The target was the dinitrogenase iron-molybdenum cofactor biosynthesis domain-containing protein from Campylobacterota.

Target sequence: MKFAAPFKMNKEESAITKVLGKAKYFGIYDDASNQMKVIENKETGGPAIFFELQKEGVEVLLTPHAGPGAVRAAAQTGIRMFYCGSERKLLLEAVKEFQEGKYPEITAGNFQSFH

Starting minibinder sequence: SRYERLRVEAYEQLLDVVEEAGGDDDAKREIESAFDRDPGGDIAAAVEAIAGLLSPRIRRRLRAYMRTPRFRRLQREVRRARRAARREARRRQ

Backbone model:
């Protein structure tokens, strides 16, 4: 399964950033190969990054925030979003907690409750 | 490695300072450039090397933040982790 999160820096060691719509980078972790990569989001604020994540085979986006545009883009691409909390966190830590069932899914009905 | 994670964390805190001070993408790119040119973790020197490319407001905020006890502790941890990484490298010879 491939997981993504918005990153502050173009480094595998980056923390997950708090503002999805302004994220310049996304980390992608494949738990089958235990490999990570970082891609650049060249068109912040739009849906383009969700289609790039879909092309990468990402199924789950772990994020501390999602706006209405992200909710629509996730629906269009079949990517499921989960609220990973507001504390500073690395992608691998978030994947572990997700696999423990700790994170609620972000949907059109509840996205305003997470920030 | 622990050293690399701590160094990334330190520069992420500097990026937060820049953003809170109203810095644009150019200011953030200068911090990222400082990171890339500072593999040894001498963060104050790396920031000073690009300080002339930052606005006076951003320079003041970064300098003030780097003097805080919280950031000074993190810088000490970076230095300690670097020494540990260098010891580990020598053992593998």
């Amino acid at each position: 399964m491939k997981f993504a999160a918005p990153f502050k820096m173009n480094k595998e060691e980056s923390a997950i950033t708090k503002v999805l719509g302004k994220a310049k980078y996304f980390g992608i972790y494949d738990d089958a190969s235990n490999q990570m990569k970082v891609i650049e989001n060249k068109e912040t604020g739009g849906p383009a990054i969700f289609f790039e994540l879909q092309k990468e085979g990402v199924e789950v986006l772990l994020t501390p925030h999602a706006g209405p545009g992200a909710v629509r883009a996730a629906a269009q691409t079949g990517i499921r979003m989960f609220y990973c909390g507001s504390e500073r966190k690395l992608l691998l830590e978030a994947v572990k907690e997700f696999q423990e069932g700790k994170y609620p899914e972000i949907t059109a009905g509840n996205f305003q409750s997470f920030h | 490695s622990r050293y690399e994670r701590l160094r990334v964390e330190a520069y992420e805190q500097l990026l937060d300072v820049v953003e809170e001070a109203g810095g644009d993408d150019d200011a953030k790119r200068e911090i990222e450039s400082a990171f890339d040119r500072d593999p040894g973790g001498d963060i104050a020197a790396a920031v000073e090397a690009i300080a002339g490319l930052l606005s006076p407001r951003i320079r003041r905020r970064l300098r003030a933040y780097m003097r805080t006890p919280r950031f000074r502790r993190l810088q000490r941890e970076v230095r300690r982790a670097r020494r540990a990484a260098r010891r580990e490298a020598r053992r593998r010879q």

Every structure and binding outcome here was computed, not measured.

## Variant 1: position 35

The edit p.Phe35Glu was predicted to improve binding and was kept. On binder helix 2, Phe35 had rested against target Met9 and Lys11. Glutamate preserved both contacts and added a salt bridge to Lys11, probably a better match for that charged neighbor. Elsewhere, binder Arg5 reached target Leu90 and binder Glu9 paired with target Arg88, although binder Arg7 came near the similarly charged target Lys11.

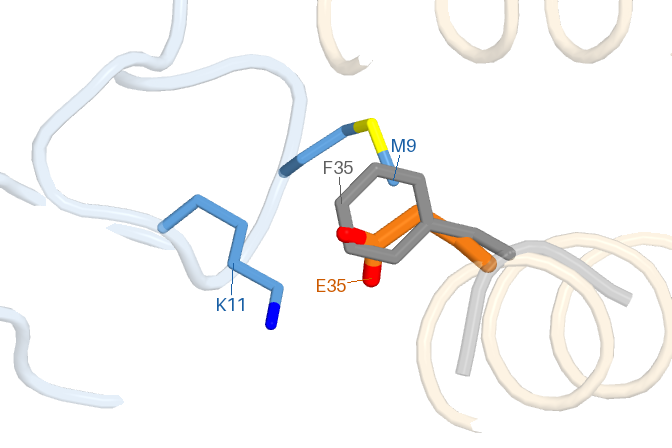
The edit p.Phe35Glu beside target Met9 and Lys11, with the old side chain gray, the new one orange and target residues blue. Dashes in these pictures mark polar contacts in a single prediction; a bond that most other predictions lack is treated as absent in the text.

## Variant 2: position 15

With p.Leu15Val, the design ranked lower, so leucine stayed. This helix 1 residue had touched target Met9. The shorter valine variant could not be placed reliably, leaving the cause unclear.

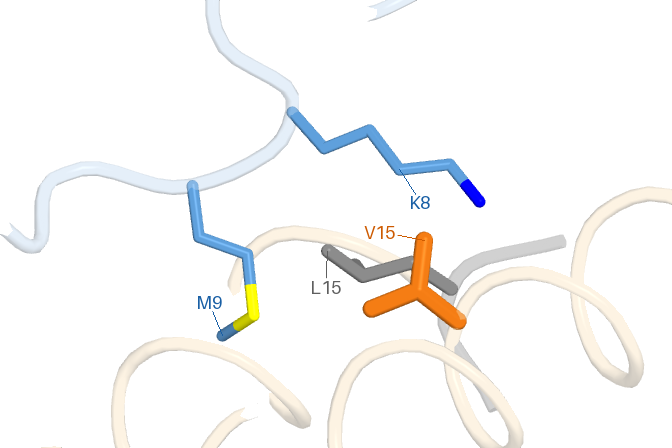
The edit p.Leu15Val near target Lys8 and Met9.

## Variant 3: position 4

The edit p.Glu4Asp was predicted to be harmless but brought no gain and was not kept. Both acids sat on helix 1 against target Glu13, so shortening the side chain presumably left the repulsion unresolved.

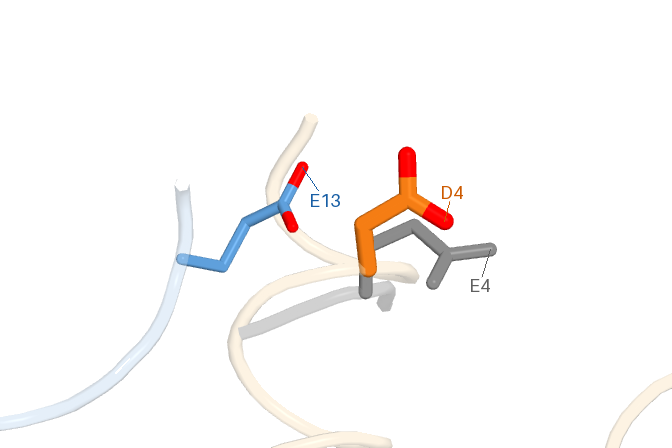
The edit p.Glu4Asp beside target Glu13.

## Variant 4: positions 4, 5 and 9

Together, p.Glu4Arg + p.Arg5Phe + p.Glu9Phe were computed to be favorable and were carried forward. Binder Arg4 turned the like-charge pairing with target Glu13 into a salt bridge. Further along helix 1, Phe5 inherited the contacts with target Glu13 and Leu90, while binder Phe9 lay against target Arg88 without the former salt bridge. Binder Glu12 also lost its hydrogen bond to target Ser14.

Aromatic rings can cover leucine and stack against arginine, so better packing and charge matching may have outweighed those losses. No single edit could be credited.

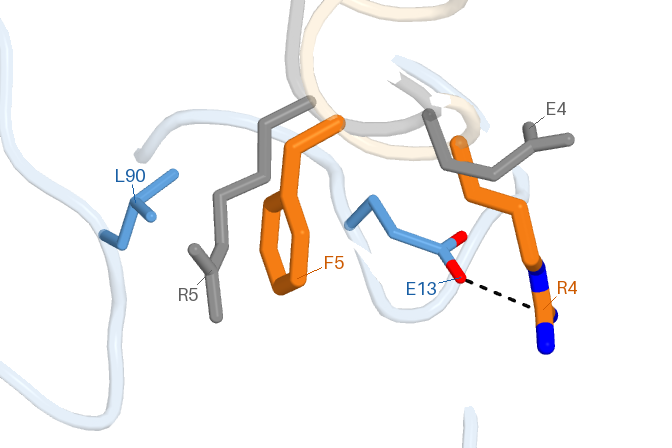
The edits p.Glu4Arg + p.Arg5Phe with target Glu13 and Leu90.

## Variant 5: positions 28 and 35

The helix 2 pair p.Lys28Arg + p.Glu35Met ranked higher and became the best design so far. Binder Lys28 had only grazed target Lys24, whereas arginine settled against it and hydrogen-bonded to the backbone of target Lys8. Binder Met35 gave up the salt bridge but stayed against target Met9 and Lys11, plausibly suiting their nonpolar portions.

On helix 1, Val8 gained contact with target Met9 as binder Tyr11 lost it, and binder Leu15 met target Lys8. This variant did not separate the two edits' contributions.

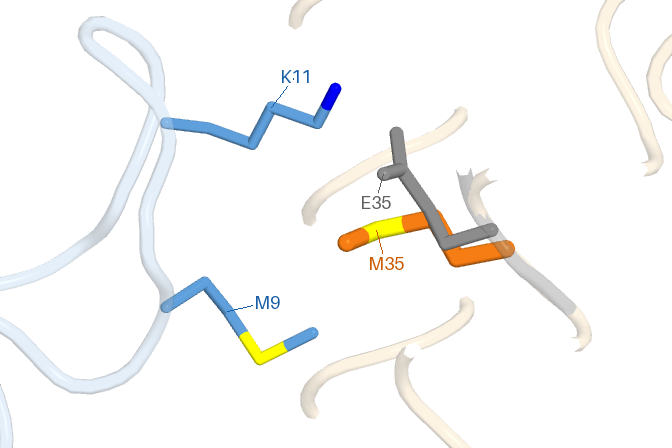
The edit p.Glu35Met beside target Met9 and Lys11.

## Variant 6: positions 8 and 25

The combination p.Val8Ile + p.Asp25Met was predicted to impair binding severely and was dropped. Binder Val8 had nestled among target Met9, Lys11 and Glu13, while binder Asp25 had formed a salt bridge with target Lys24. Crowding by isoleucine or loss of that bridge could have been responsible, but no dependable structure emerged.

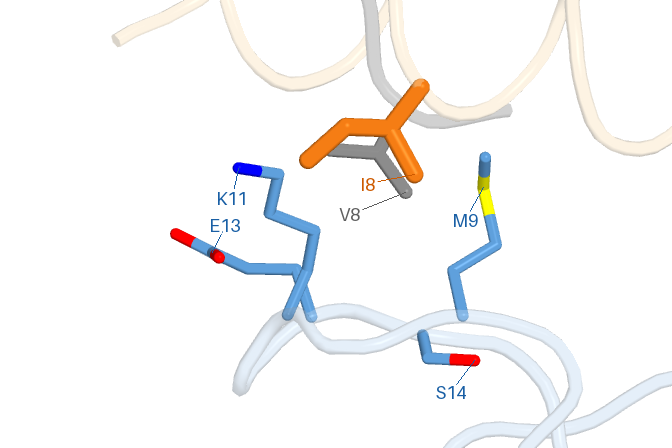
The edit p.Val8Ile among target Met9, Lys11, Glu13 and Ser14.

## Variant 7: positions 5 and 32

The design carrying p.Phe5Lys + p.Glu32Phe ranked far lower and was discarded. Binder Lys5 still touched target Glu13 and Leu90. On helix 2, Phe32 contacted target Met9 and Tyr25 but could not reproduce glutamate's hydrogen bond to that tyrosine. Binder Arg28 also lost both its contacts, suggesting that added nonpolar surface was a poor substitute for these interactions, though either edit could have contributed.

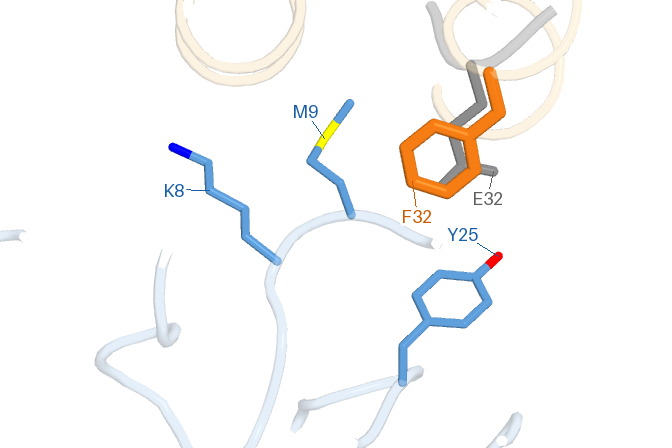
The edit p.Glu32Phe near target Lys8, Met9 and Tyr25.

## Variant 8: positions 12 and 25

The edits p.Glu12Phe + p.Asp25Leu were computed to be strongly unfavorable and were not kept. On helix 1, Glu12 had made a salt bridge with target Arg88 and a hydrogen bond to the backbone of target Ala15. Phenylalanine can make neither, and in a shifted pose it met target Leu92, Val95 and Lys96 instead. Binder position 25 lost its bridge to target Lys24 and found no lasting partner. The two acids may have helped orient the binder.

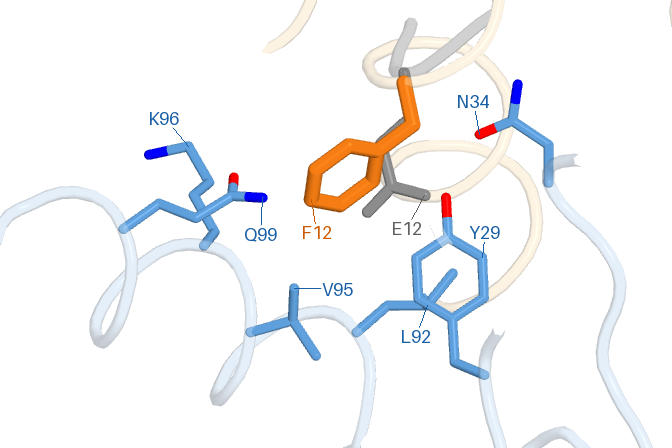
The edit p.Glu12Phe near target Leu92, Val95 and Lys96, with the old binder overlaid on the new pose.

## Variant 9: positions 5 and 35

Combining p.Phe5Asn + p.Met35Lys was predicted to be very harmful, and neither edit was retained. No trustworthy pose resulted. Asparagine offered less surface for target Glu13 and Leu90, while lysine put positive charge where methionine had touched target Lys11. Either could have mattered.

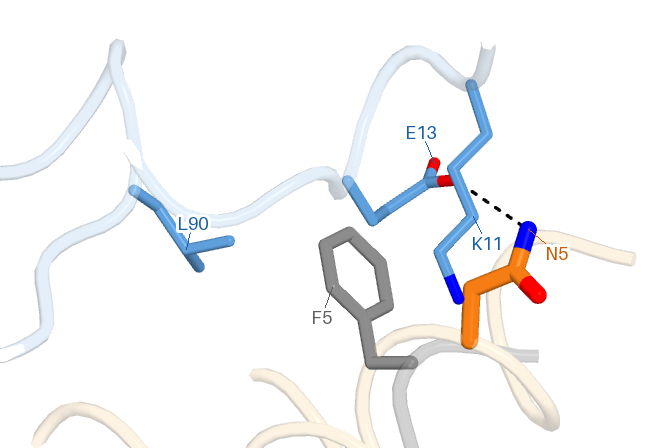
The edit p.Phe5Asn near target Lys11, Glu13 and Leu90.

## Variant 10: position 15

This time, p.Leu15Val was predicted to be helpful and joined the best design so far. Leucine had been touching target Lys8, and valine contacted target Met9 instead, a nonpolar partner. In variant 2, where the same edit ranked lower, leucine already had that Met9 contact. The intervening edits had apparently changed which side chain fitted here.

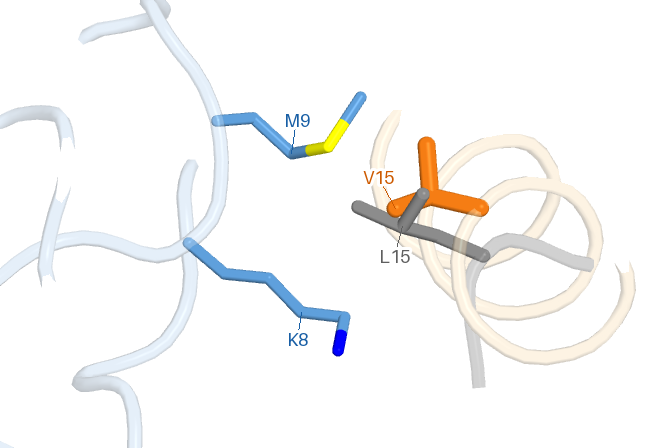
The edit p.Leu15Val beside target Lys8 and Met9.

## Variant 11: position 28

The edit p.Arg28Asn ranked lower, so arginine remained. Asparagine made no consistent target contact, losing both the hydrogen bond to the target Lys8 backbone and the packing against target Lys24. It was probably too short to span the gap.

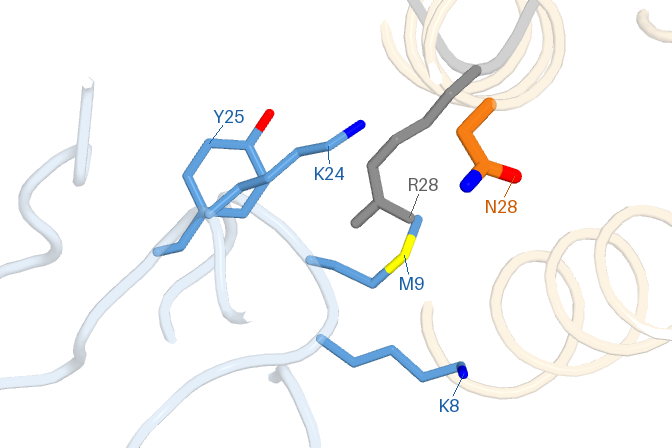
The edit p.Arg28Asn near target Lys8, Met9, Lys24 and Tyr25.

## Variant 12: position 12

On its own, p.Glu12Ile was predicted to impair binding greatly and was rejected. The binder's placement became uncertain. A likely reason was that a hydrocarbon side chain could replace neither of glutamate's polar links, to target Arg88 and the Ala15 backbone.

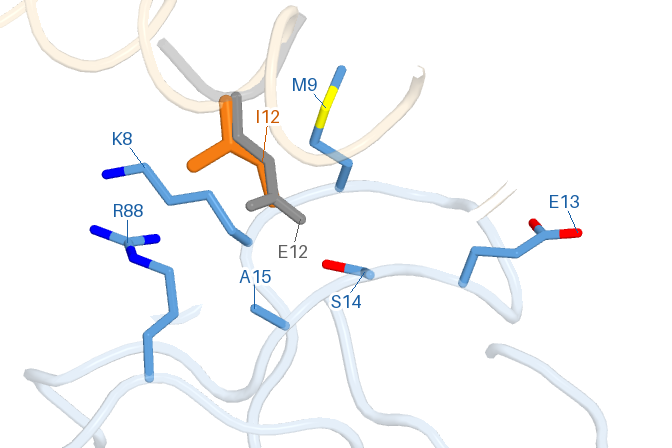
The edit p.Glu12Ile with target residues including Lys8, Met9, Ala15 and Arg88.

## Variant 13: position 12

The edit p.Glu12Ser also ranked far lower and was dropped. Serine still touched target Lys8 and Met9 but made neither polar link, suggesting that polarity without glutamate's reach and charge was insufficient. Binder Phe5 also lost contact with target Glu13, as did binder Arg28 with target Lys24.

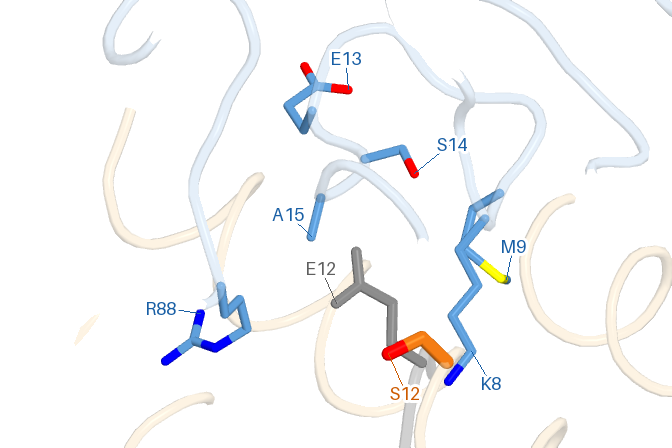
The edit p.Glu12Ser with target residues including Lys8, Met9, Ala15 and Arg88.

## Variant 14: positions 5, 9 and 35

The set p.Phe5Arg + p.Phe9Arg + p.Met35Tyr was computed to be highly unfavorable and was set aside. Binder Arg5 missed target Leu90, binder Arg9 brought like charge to target Arg88, and binder Tyr35 and Val15 both lacked contact with target Met9. New contacts, including a salt bridge from binder Glu19 to target Lys8, apparently did not compensate. Repulsion and lost packing were both plausible causes.

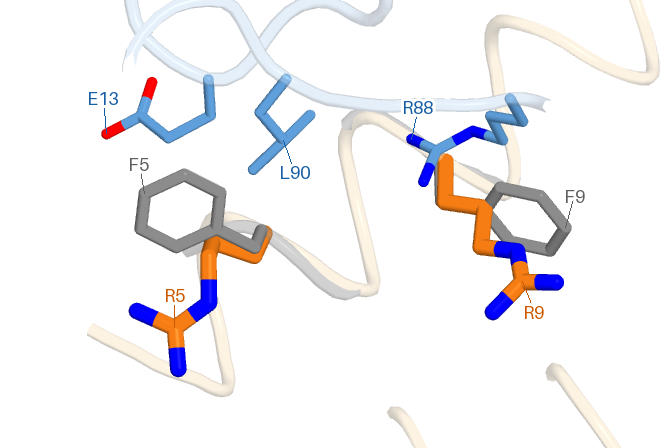
The edits p.Phe5Arg + p.Phe9Arg with target Glu13, Arg88 and Leu90.

## Variant 15: positions 8 and 35

With p.Val8Ser + p.Met35Arg, the design ranked far below the best design so far and was discarded. Both replaced residues had covered target Met9 and Lys11. Serine may have covered too little, and arginine may have repelled the lysine, but the modelled complex was too uncertain to tell.

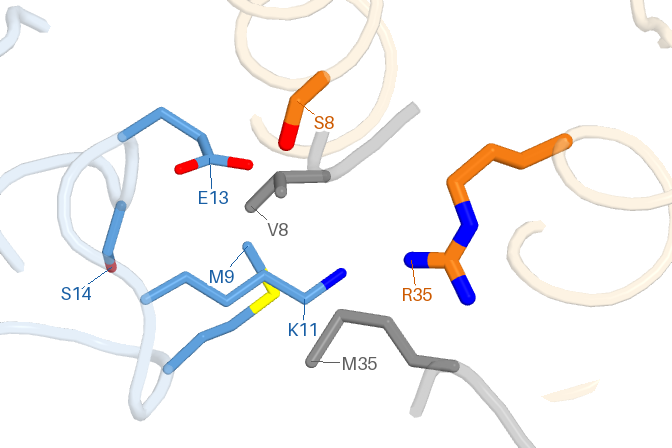
The edits p.Val8Ser + p.Met35Arg near target Met9, Lys11, Glu13 and Ser14.

## Variant 16: position 35

Alone, p.Met35Lys was predicted to be very harmful, so methionine stayed. Although no reliable pose emerged, repulsion from target Lys11 fitted the pattern: glutamate and methionine had appeared here in higher-ranking variants, while every variant with lysine or arginine here fell sharply.

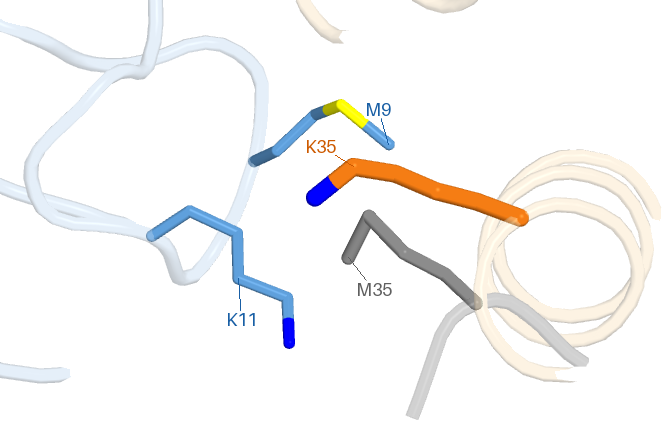
The edit p.Met35Lys beside target Met9 and Lys11.

## Variant 17: positions 4 and 16

The pair p.Arg4Tyr + p.Asp16Gln ranked much lower and was not adopted. It removed the charges behind two salt bridges, binder Arg4 to target Glu13 and binder Asp16 to target Lys8. Those losses probably mattered, but the binder could not be positioned with confidence and neither edit was tested alone.

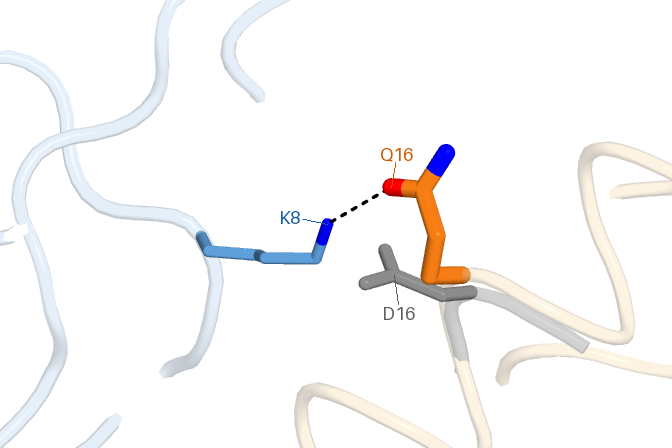
The edit p.Asp16Gln beside target Lys8.

## The final design and what the target favored

The best design overall ranked far higher than the start and carried p.Glu4Arg + p.Arg5Phe + p.Glu9Phe + p.Leu15Val + p.Lys28Arg + p.Phe35Met. Its interface was confidently predicted, with two helices meeting mostly target loops.

Final sequence: SRYRFLRVFAYEQLVDVVEEAGGDDDARREIESAMDRDPGGDIAAAVEAIAGLLSPRIRRRLRAYMRTPRFRRLQREVRRARRAARREARRRQ

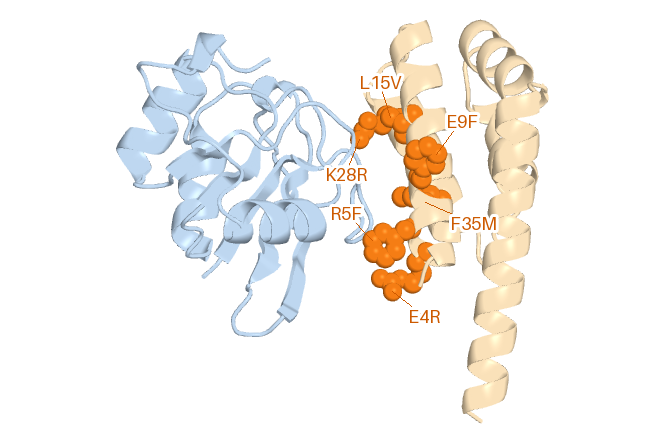
The final complex, with the target pale blue, the binder pale orange and side chains that differ from the start as orange spheres.

The predictions favored nonpolar packing around target Met9, supplied by binder Val8, Met35 and Val15, although the preference at 15 depended on the surrounding sequence. Phenylalanines at binder positions 5 and 9 covered target Leu90 and Arg88, with support only from combined edits.

Among polar residues, single edits most clearly supported binder Glu12, linking target Arg88 and the Ala15 backbone, and a long hydrogen-bond donor, binder Arg28, reaching the target Lys8 backbone. The favored design also set binder Arg4 against target Glu13, and binder Asp16, Asp25 and Asp36 against target Lys8, Lys24 and Lys11, respectively, though Asp36 was never varied. Binder Glu32 hydrogen-bonded to target Tyr25.

The predictions argued most directly against positive charge at binder position 35, a small or nonpolar residue at 12 and a short one at 28. Combinations that traded the acids at 16, 25 or 32 for neutral side chains were also disfavored.